Designing a minibinder against a Geofilum sigma factor sensor

The target is the sensor of ECF-type sigma factor from Geofilum, possibly a single domain of it.

Target sequence: MNRFITILLLSVLTQLMIAQDDRSKHDKIEQLKAQKVAFLTEKIGLSSADAQIFWPVYNQYAEKKDSLGEARWRERNQLKEDFDQLSAVEKEKSIDKQIQLKWEEEKMEYDYHKKFKKILSIDQVIKLYDAEHEFKMRLIRQIREIKAEHSGDKGHNRTS

Starting binder sequence: DDDDDDDDDFFDDARFLKEAFDLAKDIAKDMKNGNGGLKEKLQRLEAIIAILIRSNSDDFAAFLRRQ

Modelled complex:
Amino acid sequence: MNRFITILLLSVLTQLMIAQDDRSKHDKIEQLKAQKVAFLTEKIGLSSADAQIFWPVYNQYAEKKDSLGEARWRERNQLKEDFDQLSAVEKEKSIDKQIQLKWEEEKMEYDYHKKFKKILSIDQVIKLYDAEHEFKMRLIRQIREIKAEHSGDKGHNRTS
Amino acid sequence: DDDDDDDDDFFDDARFLKEAFDLAKDIAKDMKNGNGGLKEKLQRLEAIIAILIRSNSDDFAAFLRRQ
Repeated sequence: MNRFITILLLSVLTQLMIAQDDRSKHDKIEQLKAQKVAFLTEKIGLSSADAQIFWPVYNQYAEKKDSLGEARWRERNQLKEDFDQLSAVEKEKSIDKQIQLKWEEEKMEYDYHKKFKKILSIDQVIKLYDAEHEFKMRLIRQIREIKAEHSGDKGHNRTS
Repeated sequence: DDDDDDDDDFFDDARFLKEAFDLAKDIAKDMKNGNGGLKEKLQRLEAIIAILIRSNSDDFAAFLRRQ
């Protein structure tokens, strides 16, 4: 009797631990997005009034860019993983799709560039694009910091 | 130095993503040995990867060269 209850409790706890892990990953992504918002706001020089008009448009842009970027990344990885098993026709379809997705992203970038010019001065538009590049460089620095922390942890492990 | 390093000459998303995926594989391998602190590092790295995949589509050509 108690063994069935114990098994059910362990199953629920395992599911809660998996859900907690997904939420923790989601929270870290949201924190990085919040850091990006703060960084861009400072670099562009957005007033509160300008920010209220700009951010809904930028968030729409970012959502579209996220969707196209994920699709392109997925297609690229699938071709790489399956390269030796794919026919020439299947490889052609994958490359055609990847090129099409890149074209769609550039078209989307051009369309939103026109929208940003309606909201921002041209100086602010230039600062927006410079700040986006700078934020990416900060993320790359964080990757290198994580690598250094991991290597340092290995170097201090003497009991293995 | 809390500013960027100003490495604006050339940016290759495919190279940095490969570095991030290779690091994630190394951390995941070490987690099989029961190191609890490594999960938080992996989650941070996965969040950075998610942002980088989405944030800039600069070098499709660099990715294609590696095929």

Every structure and binding outcome described here is a computational prediction rather than a measurement.

1. Binder K41, in helix 2, rests against target E149 and forms a salt bridge with D153. What does K41R do? Prediction: The mutation is predicted to stabilize the complex, giving a new running best. The pose shifts, and R41 pairs with both target acids, packs against I146 and hydrogen-bonds to H150. Arginine's broad charged group probably reaches more partners than lysine's can.

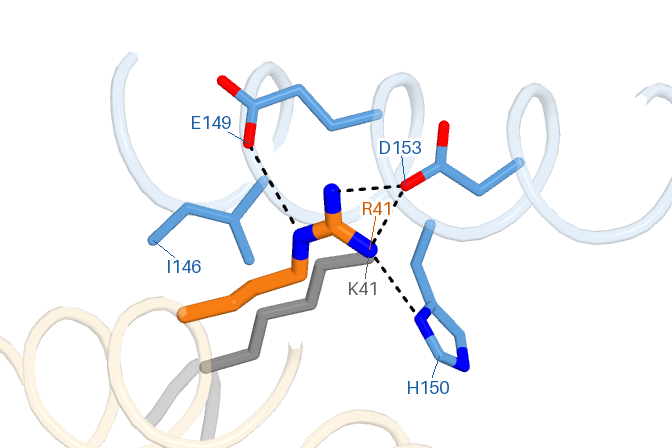
K41R, with the old side chain gray, the new one orange, and target I146, E149, H150 and D153 blue. Throughout, dashed lines are the polar contacts of just the one model drawn; the text goes by what most predictions agree on, which may be fewer bonds.

2. Binder loop residue N56 grazes target E70, while binder D59, in helix 3, touches target E70 and W73 and pairs with R74. How do N56S and D59P fare? Prediction: Together they are predicted to be neutral, and the running best stands. In a shifted pose, S56 has no lasting contact and P59 meets target G69 and W73. Relieving repulsion from E70 may offset the lost salt bridge.

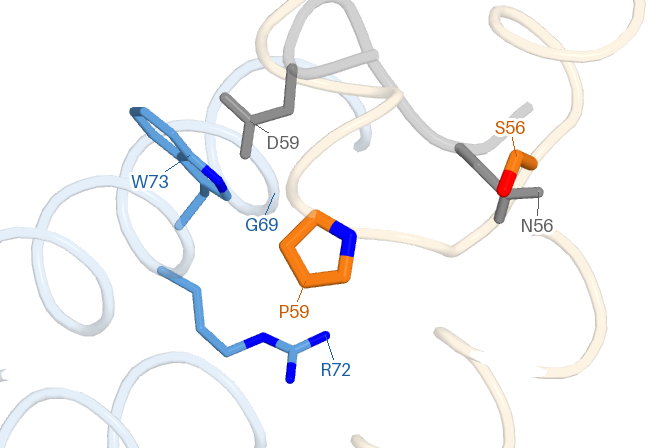
D59P and N56S near target G69, R72 and W73, with the old binder overlaid on the new pose.

3. Binder I27, in helix 1, leans on target H150. What follows from I27L? Prediction: It is predicted to be strongly deleterious and is discarded. L27 still touches H150, but the pose moves and binder R41 loses its contacts with target I146 and H150. This patch seems sensitive to side-chain shape.

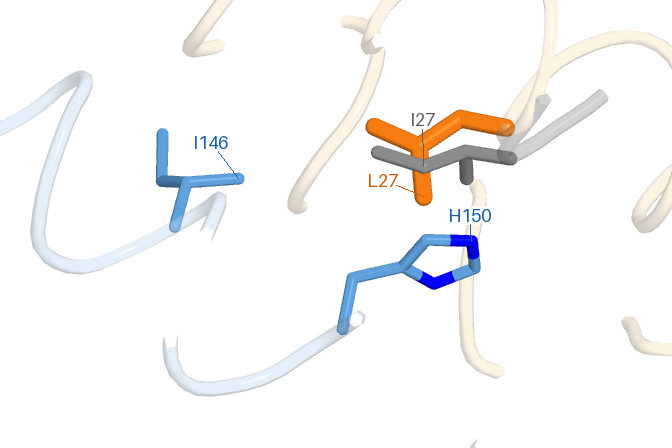
I27L beside target I146 and H150.

4. In binder helix 2, R44 contacts target K28, I146 and E149, E46 touches target K25, and S55 skims target D66. What about R44Y, E46Q and S55M? Prediction: The trio is expected to enhance affinity and joins the running best. As the pose adjusts, Y44 hydrogen-bonds to target Q142, Q46 brushes target M17, and M55 nestles against target K36, F135 and K136. Methionine's longer nonpolar reach may contribute, though no mutation is isolated.

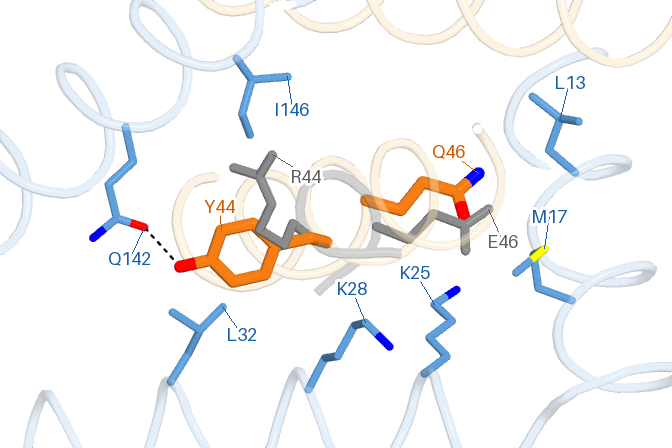
R44Y and E46Q among target M17, K25, K28, Q142 and I146.

5. In binder helix 1, F16 lies against target I140 and I143, while F21 has no consistent target contact. What happens with F16Y and F21L? Prediction: The pair is predicted to be beneficial and is carried forward. The binder repositions, with Y16 on target K136 and I140 and L21 still off the interface. Binder D13 loses its salt bridge to K136, and the contacts do not readily explain the gain.

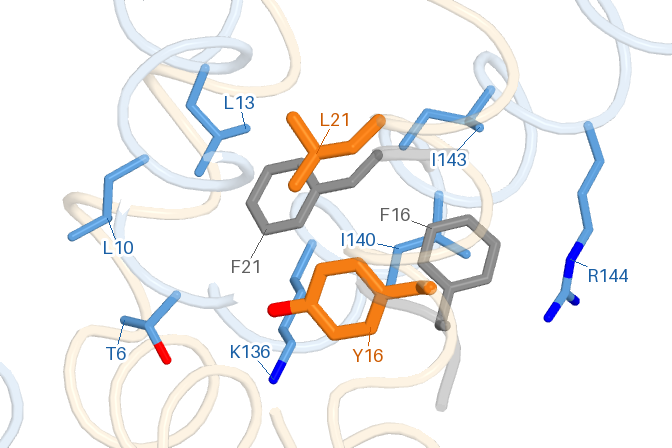
F16Y and F21L, with target residues including K136, I140 and I143.

6. Binder F10, in a loop, makes no lasting contact with the target. Does F10Q matter? Prediction: It is predicted to be harmless but brings no gain, so the running best keeps F10. Q10 also lacks a partner, which probably explains the indifference.

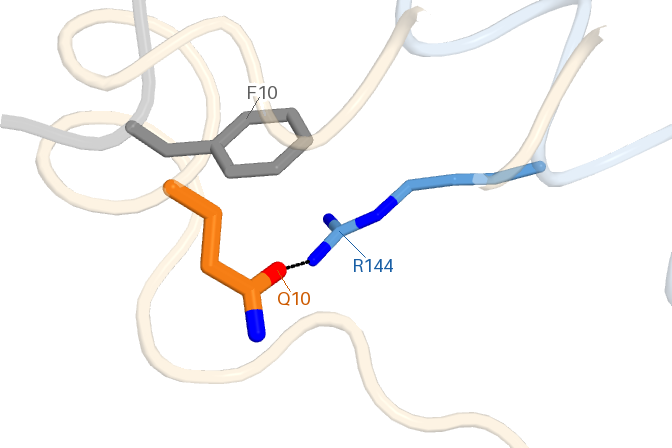
F10Q with target R144.

7. Binder loop residue F11 has no regular target partner, and binder D26, in helix 1, pairs with target K154. What do F11D and D26S do? Prediction: They are predicted to destabilize the complex severely, and neither is kept. The binder can no longer be placed reliably. Losing the salt bridge or adding charge to an already acidic loop could be responsible.

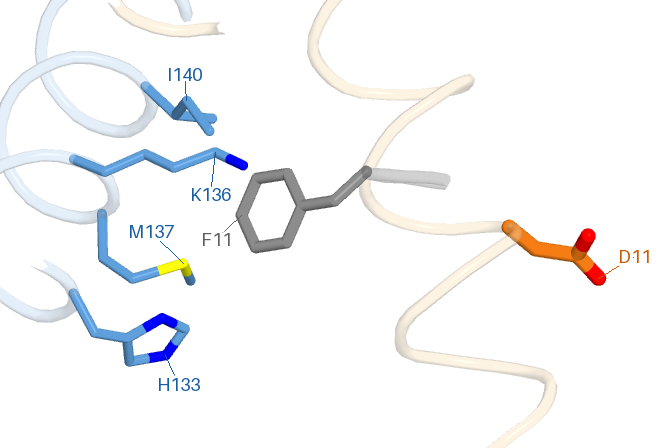
F11D overlaid on the earlier pose, with target H133, K136, M137 and I140.

8. Binder L52, in helix 2, packs against target K136, L139 and I140. In binder helix 3, D58 pairs with target R72 and K102, and F63 has no stable contact. How do L52Q, D58Y and F63P fare? Prediction: They are expected to reduce affinity sharply and are dropped. In an altered pose, Q52 retains only target K136, while Y58 and P63 hold no contacts. A polar group on a hydrophobic patch, lost salt bridges and a helical proline are all plausible causes.

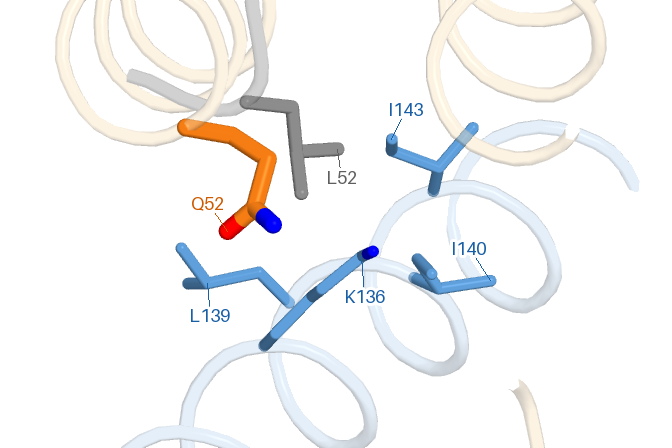
L52Q beside target K136, L139, I140 and I143.

9. Binder E19 (helix 1) and D59 (helix 3) form salt bridges with target R144 and K136, respectively. What comes of E19Y and D59I? Prediction: This round is predicted to be harmful, so both acids stay. Y19 lies against target I143 and K147, and I59 only grazes target K136. The new packing apparently cannot repay the loss of both charge pairs.

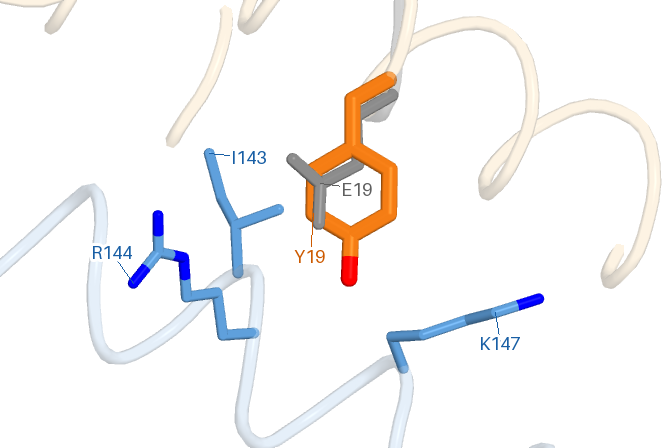
E19Y near target I143, R144 and K147.

10. Binder Y16, in helix 1, touches target K136 and I140. Binder L64, in helix 3, touches target W73 and makes a backbone hydrogen bond to K80. What do Y16W and L64W change? Prediction: Affinity is expected to stay about level, and the running best is unchanged. W16 covers target I140 and I143, while W64 skims target R76 and K80. Position 16 seems to accommodate different aromatic rings.

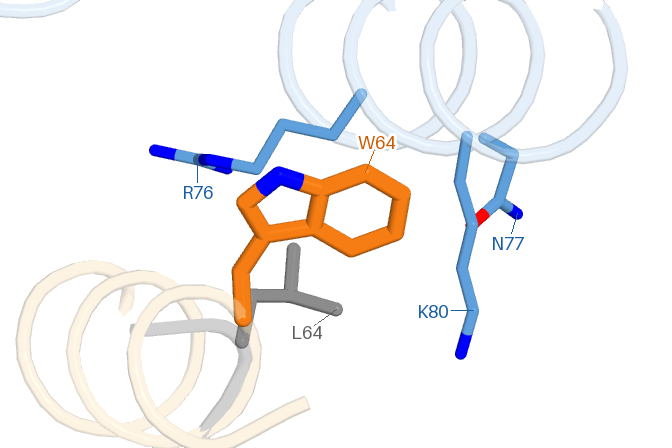
L64W near target R76, N77 and K80, with the old binder overlaid on the new pose.

11. Binder E19, in helix 1, pairs with target R144, and binder R54, in helix 2, rests on target D66 near the like-charged K33. What about E19Y with R54Y? Prediction: The combination is predicted to be highly deleterious and is set aside. No dependable binding pose emerges. E19Y accompanies a milder loss in round 9, so suspicion falls on placing a bulky, uncharged ring at position 54.

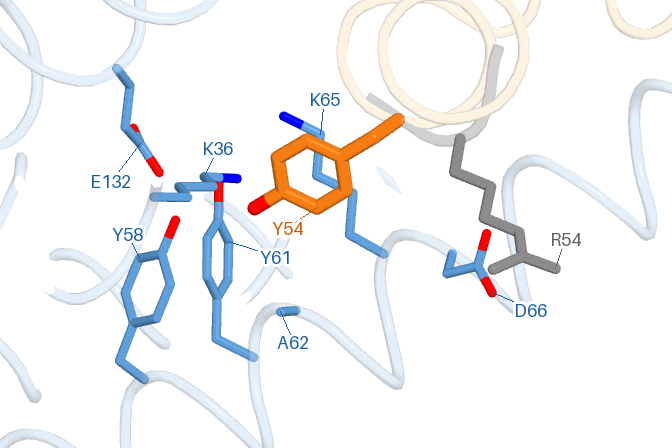
R54Y overlaid on the earlier pose, with target residues including K36, K65, D66 and E132.

12. Binder F10 remains without a partner in its loop, and R54 still sits by target D66 and K33. What does F10Q do alongside R54K? Prediction: The pair is predicted to be helpful and enters the running best. Q10 stays free, and K54 has the same neighbors as arginine. Since F10Q alone is predicted to be neutral, lysine probably supplies the gain, although the contacts do not show how.

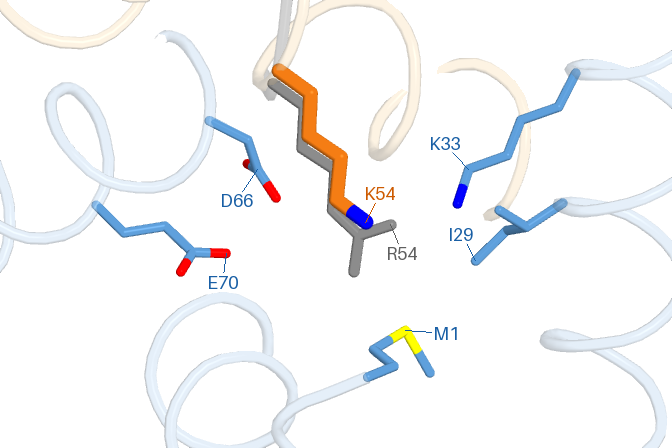
R54K with target I29, K33, D66 and E70.

13. Binder L23, in helix 1, fits against target I146, K147 and H150, and binder L52, in helix 2, against target K136, L139 and I140. What follows from L23Y and L52K? Prediction: They are predicted to destabilize the complex greatly, so both leucines remain. The variant has no trustworthy pose. Tyrosine may crowd its site, or lysine may bring charge onto a hydrophobic surface beside the positive K136.

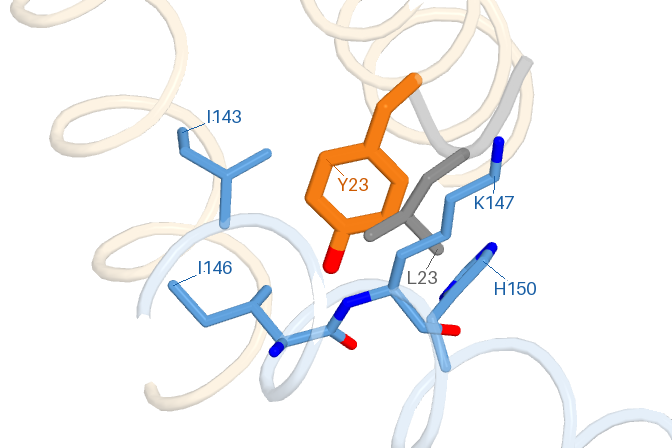
L23Y with target I143, I146, K147 and H150.

14. Neither binder M31 (helix 1) nor I53 (helix 2) consistently touches the target. How do M31A and I53G fare? Prediction: They are expected to reduce affinity and are not adopted. Neither new residue gains a contact, and binder F60 loses target W73. The effect is probably indirect: glycine tends to weaken helices, and smaller side chains may loosen the binder's own packing.

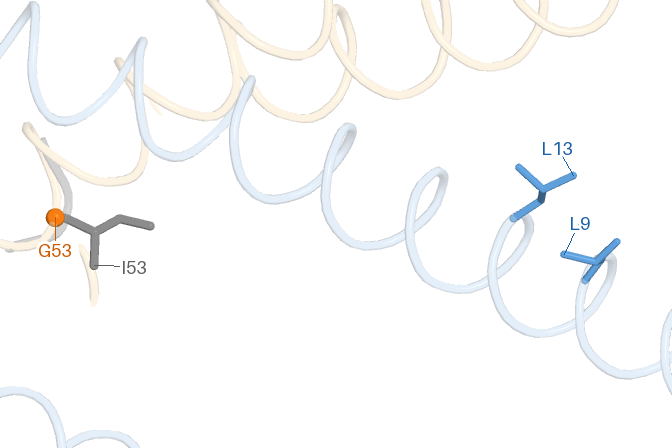
I53G with target L9 and L13.

15. In binder helix 2, Q43 hydrogen-bonds to target S24 and touches K28, while Y44 contacts target K28, L32, Q142 and I146. What do Q43T and Y44R do? Prediction: The net effect is predicted to be neutral, leaving the running best in place. T43 meets target K25, and R44 keeps target K28 and I146 while pairing with E149. That salt bridge may compensate for tyrosine's lost contacts.

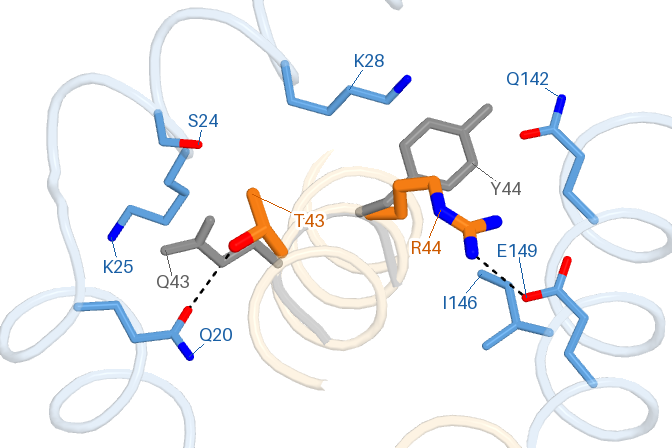
Y44R and Q43T among target S24, K25, K28, Q142, I146 and E149.

16. In binder helix 2, I51 packs against target L32, K33 and L139, and K54 lies on target D66. What happens with I51M and K54Y? Prediction: These mutations are predicted to be very harmful and are rejected. The binder's placement becomes uncertain, as in round 11. Tyrosine at 54 is the shared suspect, though replacing the branched I51 could also matter.

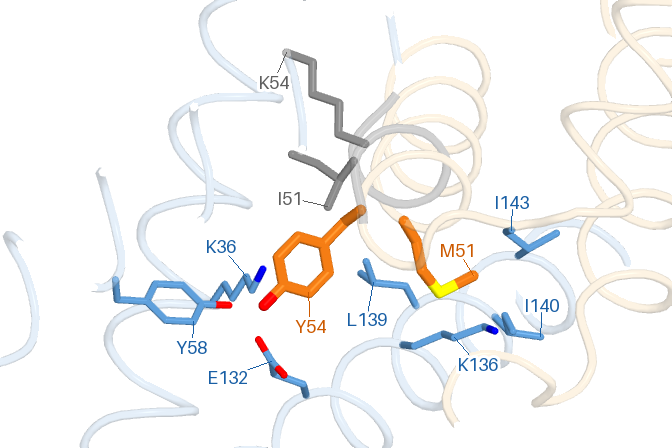
I51M and K54Y overlaid on the earlier pose, with target residues including K36, E132, K136 and L139.

17. Binder L21, in helix 1, has no persistent target contact, while binder I48, in helix 2, touches target L139 and I143. What about L21F and I48L? Prediction: Together they are predicted to stabilize the complex, and the running best takes both. F21 stays off the interface, and L48 adds target L32 and Q142 to the existing contacts. Leucine may fill this site better, though its effect is not isolated.

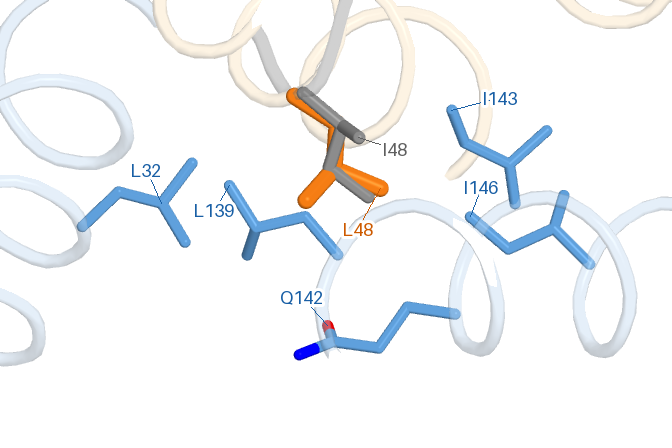
I48L among target L32, L139, Q142, I143 and I146.

18. In binder helix 2, Q43 hydrogen-bonds to target S24 and the D21 backbone, and A50 brushes target I29. Binder D58, in helix 3, pairs with target R72. How do Q43I, A50V and D58V fare? Prediction: The set is predicted to be deleterious and is not kept. I43 touches target S24 and K25, V50 meets target I29, and V58 has no partner. The lost polar interactions probably outweigh the added packing.

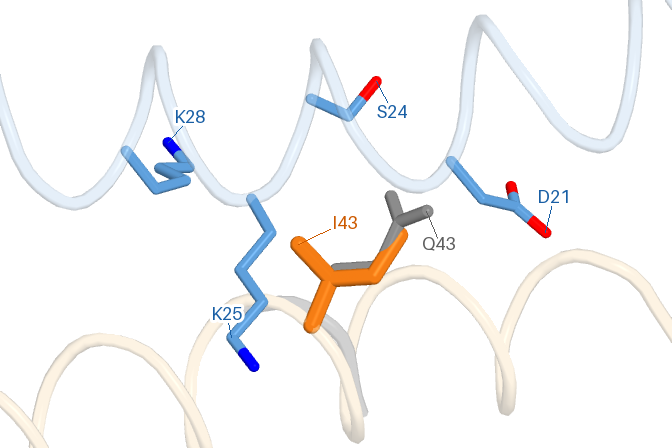
Q43I beside target D21, S24, K25 and K28.

The overall best design comes from round 17 and is predicted to bind far better than the start. It carries F10Q, F16Y, K41R, R44Y, E46Q, I48L, R54K and S55M, with position 21 back to phenylalanine.

Final binder sequence: DDDDDDDDDQFDDARYLKEAFDLAKDIAKDMKNGNGGLKERLQYLQALIAILIKMNSDDFAAFLRRQ

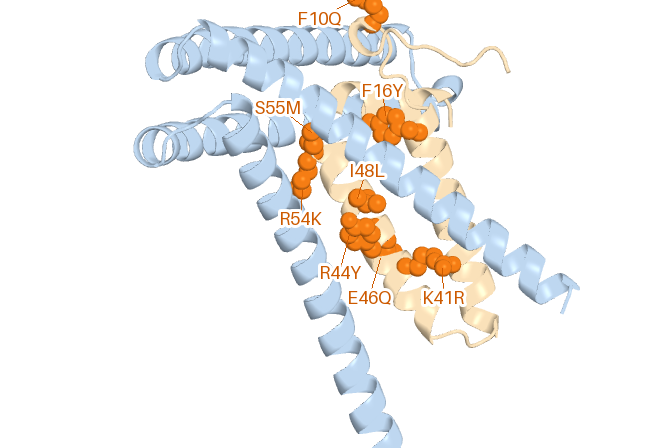
The final complex, with the target pale blue, the binder pale orange and side chains that differ from the start as orange spheres.

For this target, the predictions favor a hydrophobic center in which binder L23, L48, I51, L52 and M55 cover target L32, F135, L139, I140, I143 and I146. An aromatic ring suits binder position 16, and position 44 appears to accept tyrosine or arginine. The clearest single-position preferences lie beside target H150: arginine over lysine at binder 41, and isoleucine over leucine at 27.

Around that center, they favor complementary charges: binder E19, D58 and D59 face target R144, R72 and K136, respectively, binder D26 and D30 face target K154, and binder K54 faces target D66. Binder Q43 adds hydrogen bonds, although threonine appears tolerable there.

On the evidence of combined mutations, the predictions disfavor tyrosine at binder position 54, polar or charged residues at 52, glycine at 53 within the helix, and trading the salt bridges at 19 or 58 for uncharged bulk.